Tuning a minibinder against a DUF6906 protein

The target is a DUF6906 domain-containing protein from Oscillospiraceae.

Target sequence: MKHGKNPTKAQKRIIAYYKLDPADWMVSKATDKQLCLVHRYTDKIRWIDMVRIEEPRKVKATKYA

Starting minibinder sequence: SSARRRFVRAMREAMKGDPNKAEMFLEGAEDLIERGDERKLEKYARHTLKRHFKRDPERARRVFREVRPLIKRAIAEKRRELAAQ

Predicted structure:
Amino acid sequence: MKHGKNPTKAQKRIIAYYKLDPADWMVSKATDKQLCLVHRYTDKIRWIDMVRIEEPRKVKATKYA
Amino acid sequence: SSARRRFVRAMREAMKGDPNKAEMFLEGAEDLIERGDERKLEKYARHTLKRHFKRDPERARRVFREVRPLIKRAIAEKRRELAAQ
């Protein structure tokens, strides 16, 4: 069967939140509550919850003491 | 299996800087060995090493050359094991 689509940028951040490597996973289904992931090499299926992830803030040089 | 153990050891050693990624790779690699899927395992190993050593592509290639024969032997050993069942 087809593996699905490459994850979008937002989906990659969700995948990384669960400590998975976004380069190894495809998104076969996306609902408002979950992503269905398929491993690119093993074909294993994994469901992960949608989480709201704010964009990472840039690390700034801080002048505070 | 000797080749399987050598493959596992070589990948753990190569990826000792990121043991969690090494173990995630090895979990998937063991599944591919159990299925006898040599082509997918070679691709997975090559891609994993390329990402792990992206600042040193010669090292990625060298490590893959070392592990590729171990992959082939581990798959061959597993296929013989399955044929004997």
């Amino acid at each position: 069967m087809k593996h699905g689509k490459n994850p979008t940028k937002a989906q990659k951040r969700i995948i990384a939140y669960y400590k998975l490597d976004p380069a190894d996973w495809m998104v076969s289904k996306a609902t408002d509550k979950q992503l269905c992931l398929v491993h690119r090499y093993t074909d294993k299926i994994r469901w992960i919850d949608m989480v709201r992830i704010e964009e990472p803030r840039k690390v700034k040089a801080t002048k505070y003491a | 299996s000797s080749a399987r153990r050598r493959f596992v050891r070589a990948m753990r050693e190569a990826m000792k800087g990121d043991p969690n990624k090494a173990e995630m790779f090895l979990e998937g690699a063991e599944d591919l060995i159990e299925r006898g899927d040599e082509r997918k395992l070679e691709k997975y190993a090559r891609h994993t090493l390329k990402r792990h050593f992206k600042r040193d592509p010669e090292r990625a290639r060298r490590v893959f050359r070392e592990v590729r024969p171990l992959i082939k032997r581990a798959i061959a050993e597993k296929r013989r094991e399955l044929a004997a069942q």

Every structure and effect described here is a computed prediction, not a measurement.

For the Leu32Thr mutant, predicted binding is far worse than for the starting design, our initial reference. Leu32, on the binder's second helix, rests against the target's Tyr41 and Thr42. With threonine there, the binder cannot be placed on the target with confidence. A shorter, more polar side chain probably cannot supply the same hydrophobic packing.

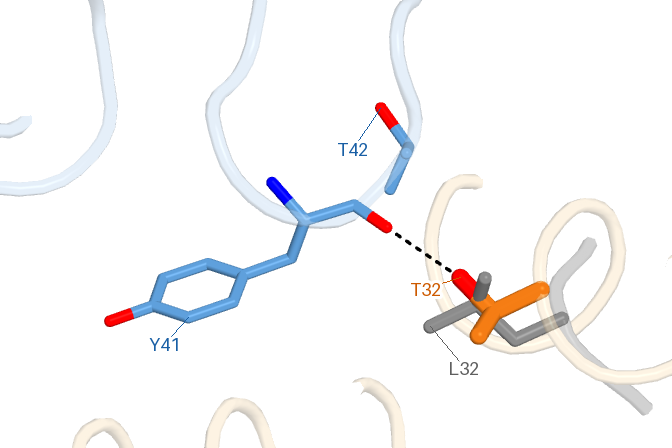
Leu32Thr, with the old side chain in gray, the new one in orange, and target Tyr41 and Thr42 in blue. Throughout, dashed lines are the polar contacts of just the one model drawn; the text goes by what most predictions agree on, which may be fewer bonds.

Lys43Met, on the third helix, keeps predicted binding about steady. Both side chains lie against target Tyr41, which suggests that this contact relies more on lysine's hydrocarbon stretch than on its charge. The reference keeps Lys43.

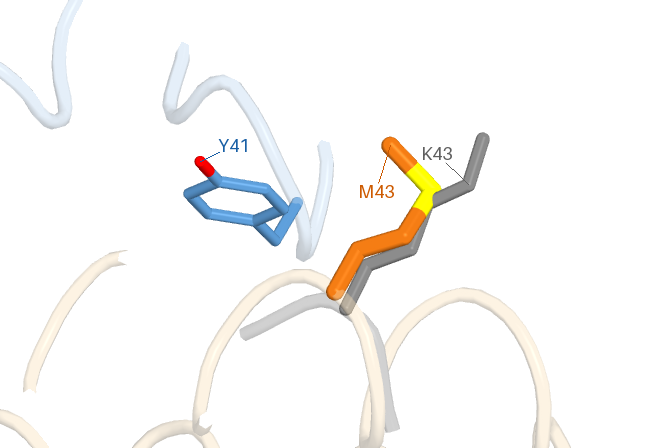
Lys43Met beside target Tyr41.

Our model suggests that Asp18Asn has little effect on recognition of the target. Neither residue makes a lasting target contact from this binder loop, so removing the charge has no obvious interaction to disturb. The replacement is not kept.

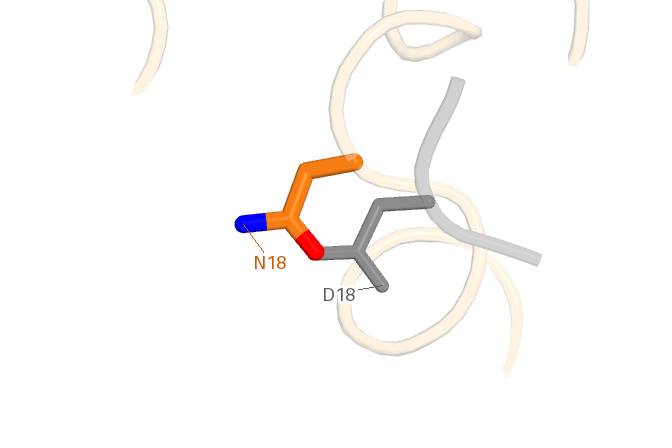
Asp18Asn, with no target residue near enough to draw.

With Lys21Gln and Arg51Lys together, affinity is expected to fall sharply. On the second helix, Lys21 grazes target Asp21, a contact that glutamine loses. On the third, Arg51 leans on target Ala23 and forms a salt bridge with target Asp24. Lysine keeps that bridge and adds one to Asp21, but leaves Ala23. Elsewhere, binder His47 gains a hydrogen bond to Asp24, while binder Arg35 stops packing against target Thr42. The loss cannot be assigned to either replacement alone, and both are dropped.

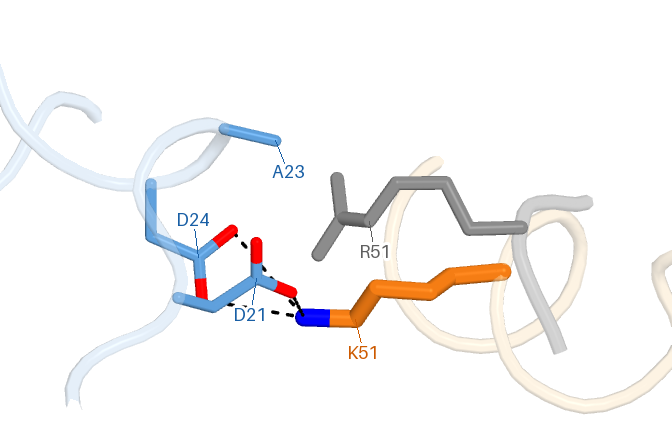
Arg51Lys with target Asp21, Ala23 and Asp24.

With Tyr44Leu in place, the binder is predicted to fall far short of the reference. Tyr44, on the third helix, sits against the target's His39 and Tyr41 and hydrogen-bonds to His39. Leucine has neither the flat ring nor the hydroxyl, and the mutant yields no reliable bound arrangement. Hydrophobicity alone seems insufficient here.

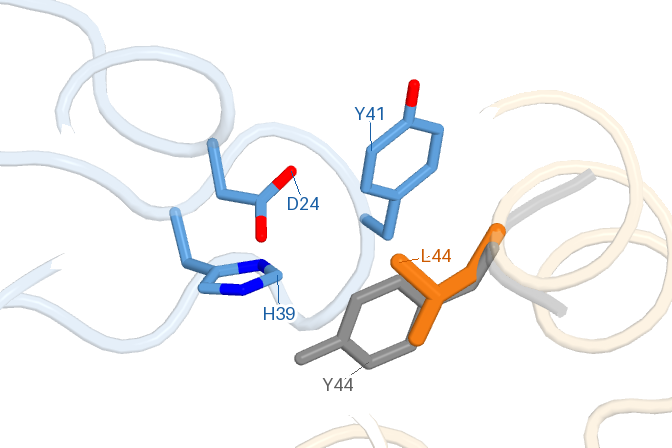
Tyr44Leu with target Asp24, His39 and Tyr41.

Modelled binding after Arg35Glu is worse than that of the reference. From the second helix, Arg35 lies along target Thr42 and hydrogen-bonds to its backbone. Glutamate is shorter, cannot donate that bond, and finds no stable contact. Binder Met24 gains packing against target Asp21, but this apparently does not compensate.

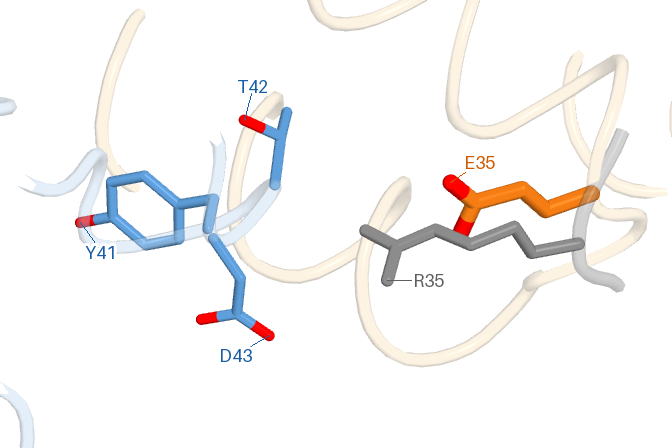
Arg35Glu with target Tyr41, Thr42 and Asp43.

For the Arg61Lys mutant, computed binding is essentially unchanged. This position on the fourth helix has no persistent contact with the target in either form, and the positive charge is preserved. The reference retains arginine.

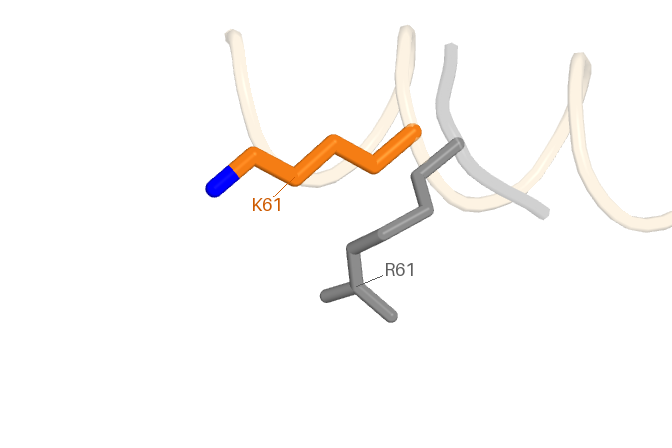
Arg61Lys, with no target residue within drawing range.

Lys21Ala lowers predicted binding. It removes the second helix's light touch on target Asp21, although binder Arg51 picks up packing against that aspartate. The lost contact looks minor, but opposite charges attract without close packing, so lysine may contribute more than its touch suggests. Lys21 stays.

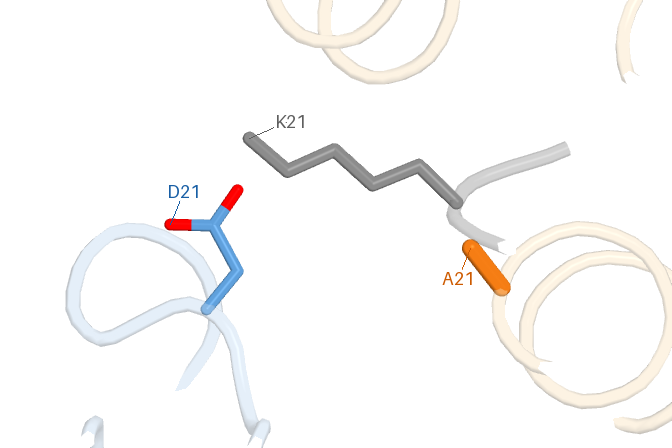
Lys21Ala near target Asp21.

Our model suggests that Arg51Met greatly hinders recognition of the target. Methionine is long and flexible but largely nonpolar. It loses both the salt bridge with target Asp24 and the packing against target Ala23, and nothing takes their place. Leaving this acidic patch short of a polar partner is a likely cause.

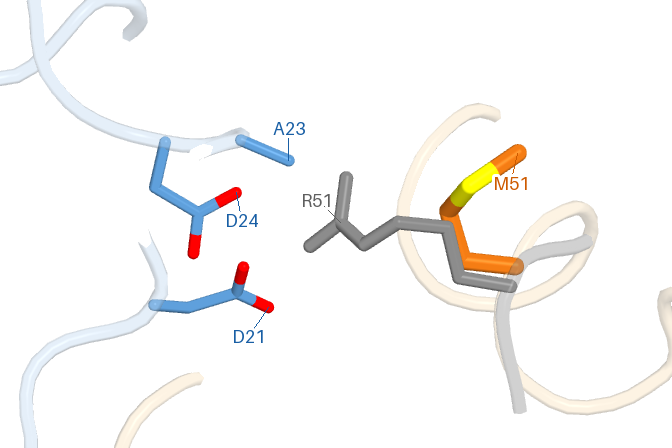
Arg51Met with target Asp21, Ala23 and Asp24.

With Arg35Phe, affinity is expected to decrease. The phenyl ring cannot reproduce arginine's hydrogen bond to the backbone of target Thr42, and it does not settle against the target either. An acidic and an aromatic replacement have now both lost ground, pointing to a preference for a long hydrogen-bond donor.

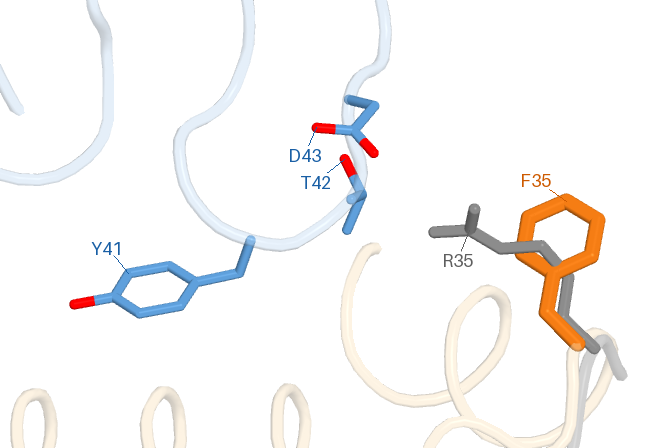
Arg35Phe with target Tyr41, Thr42 and Asp43.

With Gly28Ala and Asp31Ala in place, both on the second helix, the binder is predicted to outbind the reference. Gly28 only brushes target Thr42, whereas alanine also lightly reaches target His39. Ala31 gives up the contact that Asp31 makes with target Lys44.

Other binder residues gain contacts too: Met24 packs against target Leu20, Arg35 hydrogen-bonds to the backbone of target Tyr41, and Tyr44 hydrogen-bonds to target Asp24. Alanine favors helices more than glycine or aspartate does, so a steadier, better-seated helix is a plausible explanation. Neither replacement is tested alone, and the pair goes forward as the new reference.

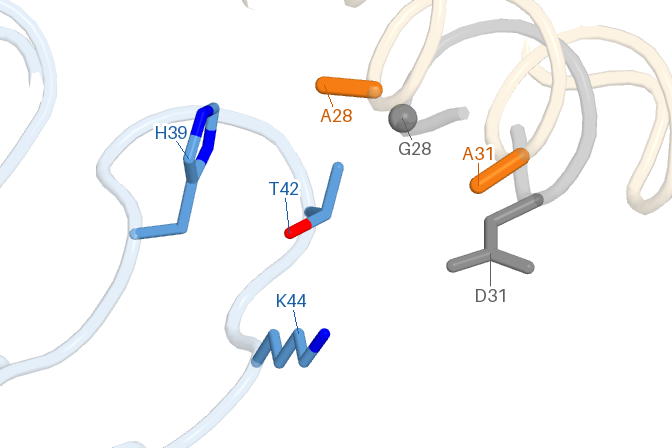
Gly28Ala and Asp31Ala with target His39, Thr42 and Lys44.

Predicted binding after Lys43Arg is on par with that of the new reference. Arginine keeps the charge but only skims target Tyr41, where lysine packs against it. Together with the methionine result, this suggests that the third helix tolerates various long side chains here. Lysine remains.

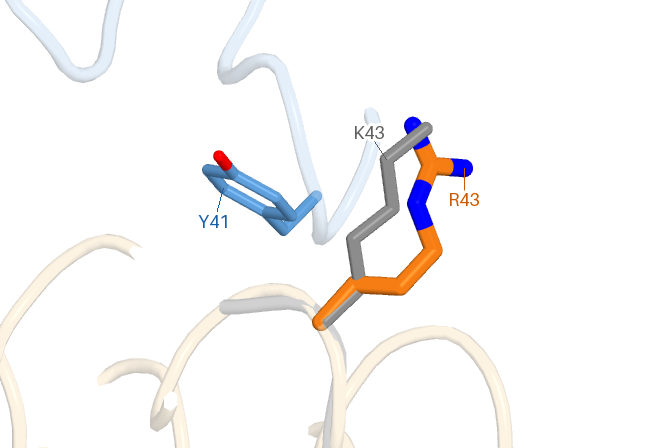
Lys43Arg beside target Tyr41.

For the Met24Gln mutant, modelled binding is better. Met24, on the second helix, lies against the target's loop residues Lys19, Leu20 and Asp21. Glutamine retains the packing against Leu20 and forms a hydrogen bond to the backbone of Lys19, and binder Asn20 gains a bond to that backbone as well. Loops often leave backbone groups available, which may explain why an amide suits this spot better than methionine does. Gln24 joins the reference.

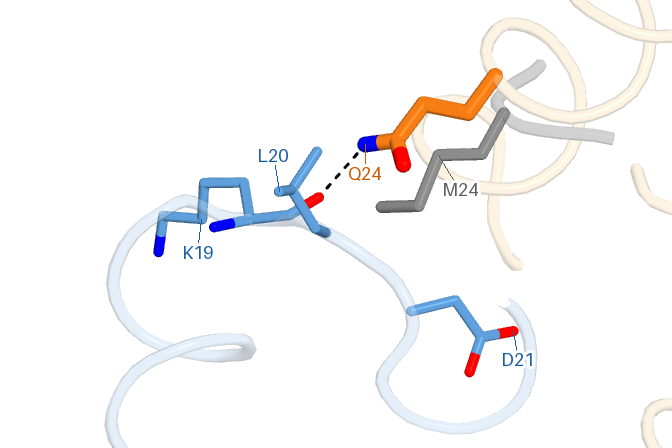
Met24Gln with target Lys19, Leu20 and Asp21.

Tyr44Gln lowers predicted binding steeply. In the current reference, Tyr44 nestles among the target's Asp24, His39 and Tyr41, hydrogen-bonding to the aspartate and the histidine. With glutamine, the binder's placement becomes uncertain. Neither hydrophobic leucine nor polar glutamine substitutes for tyrosine, so the site probably depends on its combination of ring, reach and hydroxyl.

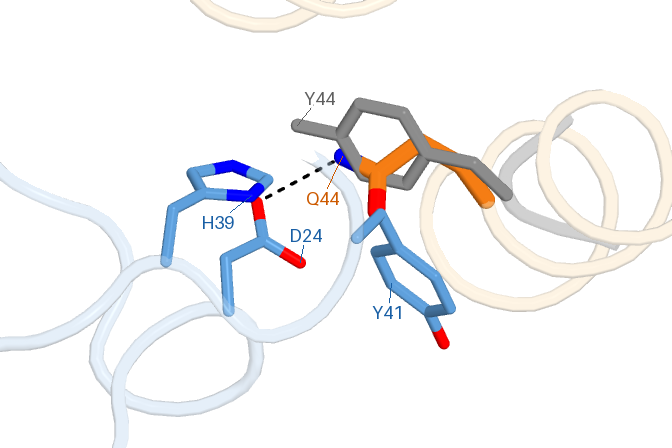
Tyr44Gln with target Asp24, His39 and Tyr41.

Our model suggests that Arg51Gln leaves recognition of the target about the same. Arginine's salt bridges with target Asp21 and Asp24 and its packing against target Ala23 give way to a hydrogen bond to Asp21. Binder His47 also loses its hydrogen bond to target Tyr41, but binder Lys21 now forms salt bridges with both aspartates.

That backup may be why glutamine is tolerated. No such bridges appear with Arg51Met, and the mutant containing Arg51Lys lacks Lys21 altogether. Those mutants come from an earlier reference, however, so the comparison is imperfect. Arg51 is retained.

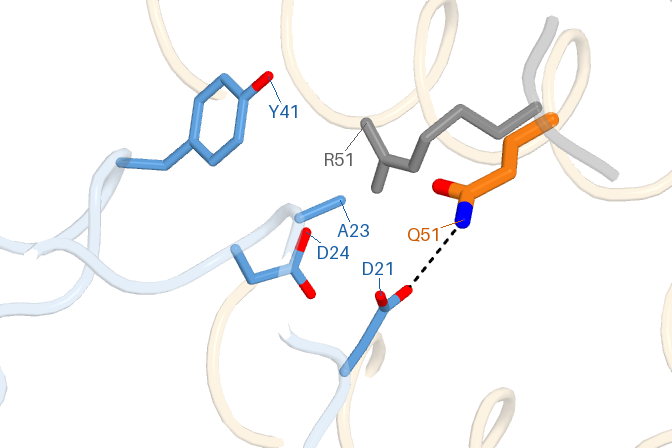
Arg51Gln with target Asp21, Ala23, Asp24 and Tyr41.

With Ala10Ile, affinity is expected to increase. Neither residue makes a sustained target contact from this position on the first helix, although binder Lys21 gains a salt bridge with target Asp21. The larger side chain might adjust packing within the binder, but the contacts do not establish a cause. The replacement is carried forward.

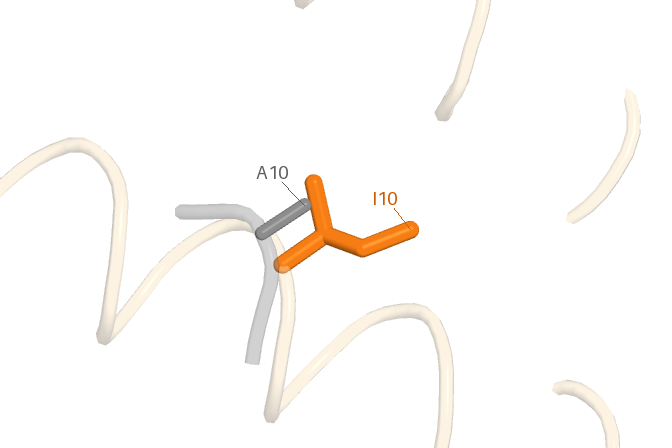
Ala10Ile, with no target residue close enough to show.

The best design overall combines Ala10Ile, Met24Gln, Gly28Ala and Asp31Ala. It is predicted to bind far better than the starting design, and its interface is modelled with confidence.

Final sequence: SSARRRFVRIMREAMKGDPNKAEQFLEAAEALIERGDERKLEKYARHTLKRHFKRDPERARRVFREVRPLIKRAIAEKRRELAAQ

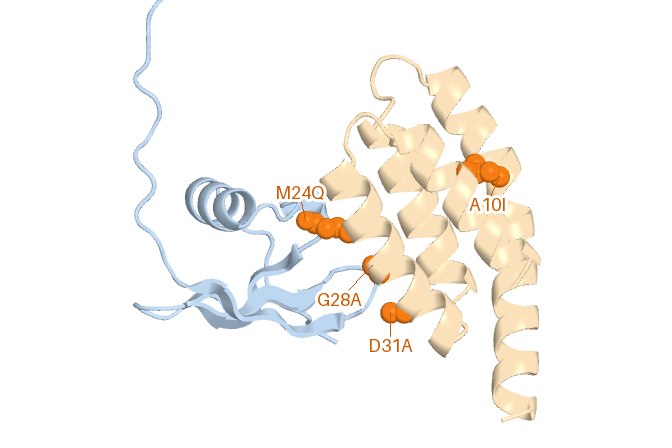
The whole final complex, with the target in pale blue, the binder in pale orange, and side chains that differ from the start as orange spheres.

The predictions favor a binder whose second and third helices cover the target's His39, Tyr41 and Thr42. Binder position 44 calls for tyrosine, which both packs and hydrogen-bonds, and position 32 for a hydrophobic side chain like leucine. Position 35 prefers a long donor like arginine that can reach the target backbone, while position 43 accepts lysine, methionine or arginine.

Near the target's Asp21 and Asp24, the predictions favor positive charge from binder Lys21 and Arg51, with glutamine tolerated at 51 in a design where Lys21 takes over the salt bridges. They also favor glutamine at binder position 24 to meet the backbone of target Lys19, alanines at 28 and 31 as a pair, and isoleucine at 10, away from the interface. The changes to avoid are replacing Tyr44 with a smaller nonaromatic residue, making position 32 small and polar, removing the donor at 35, trimming Lys21 to alanine, and putting a nonpolar side chain at 51.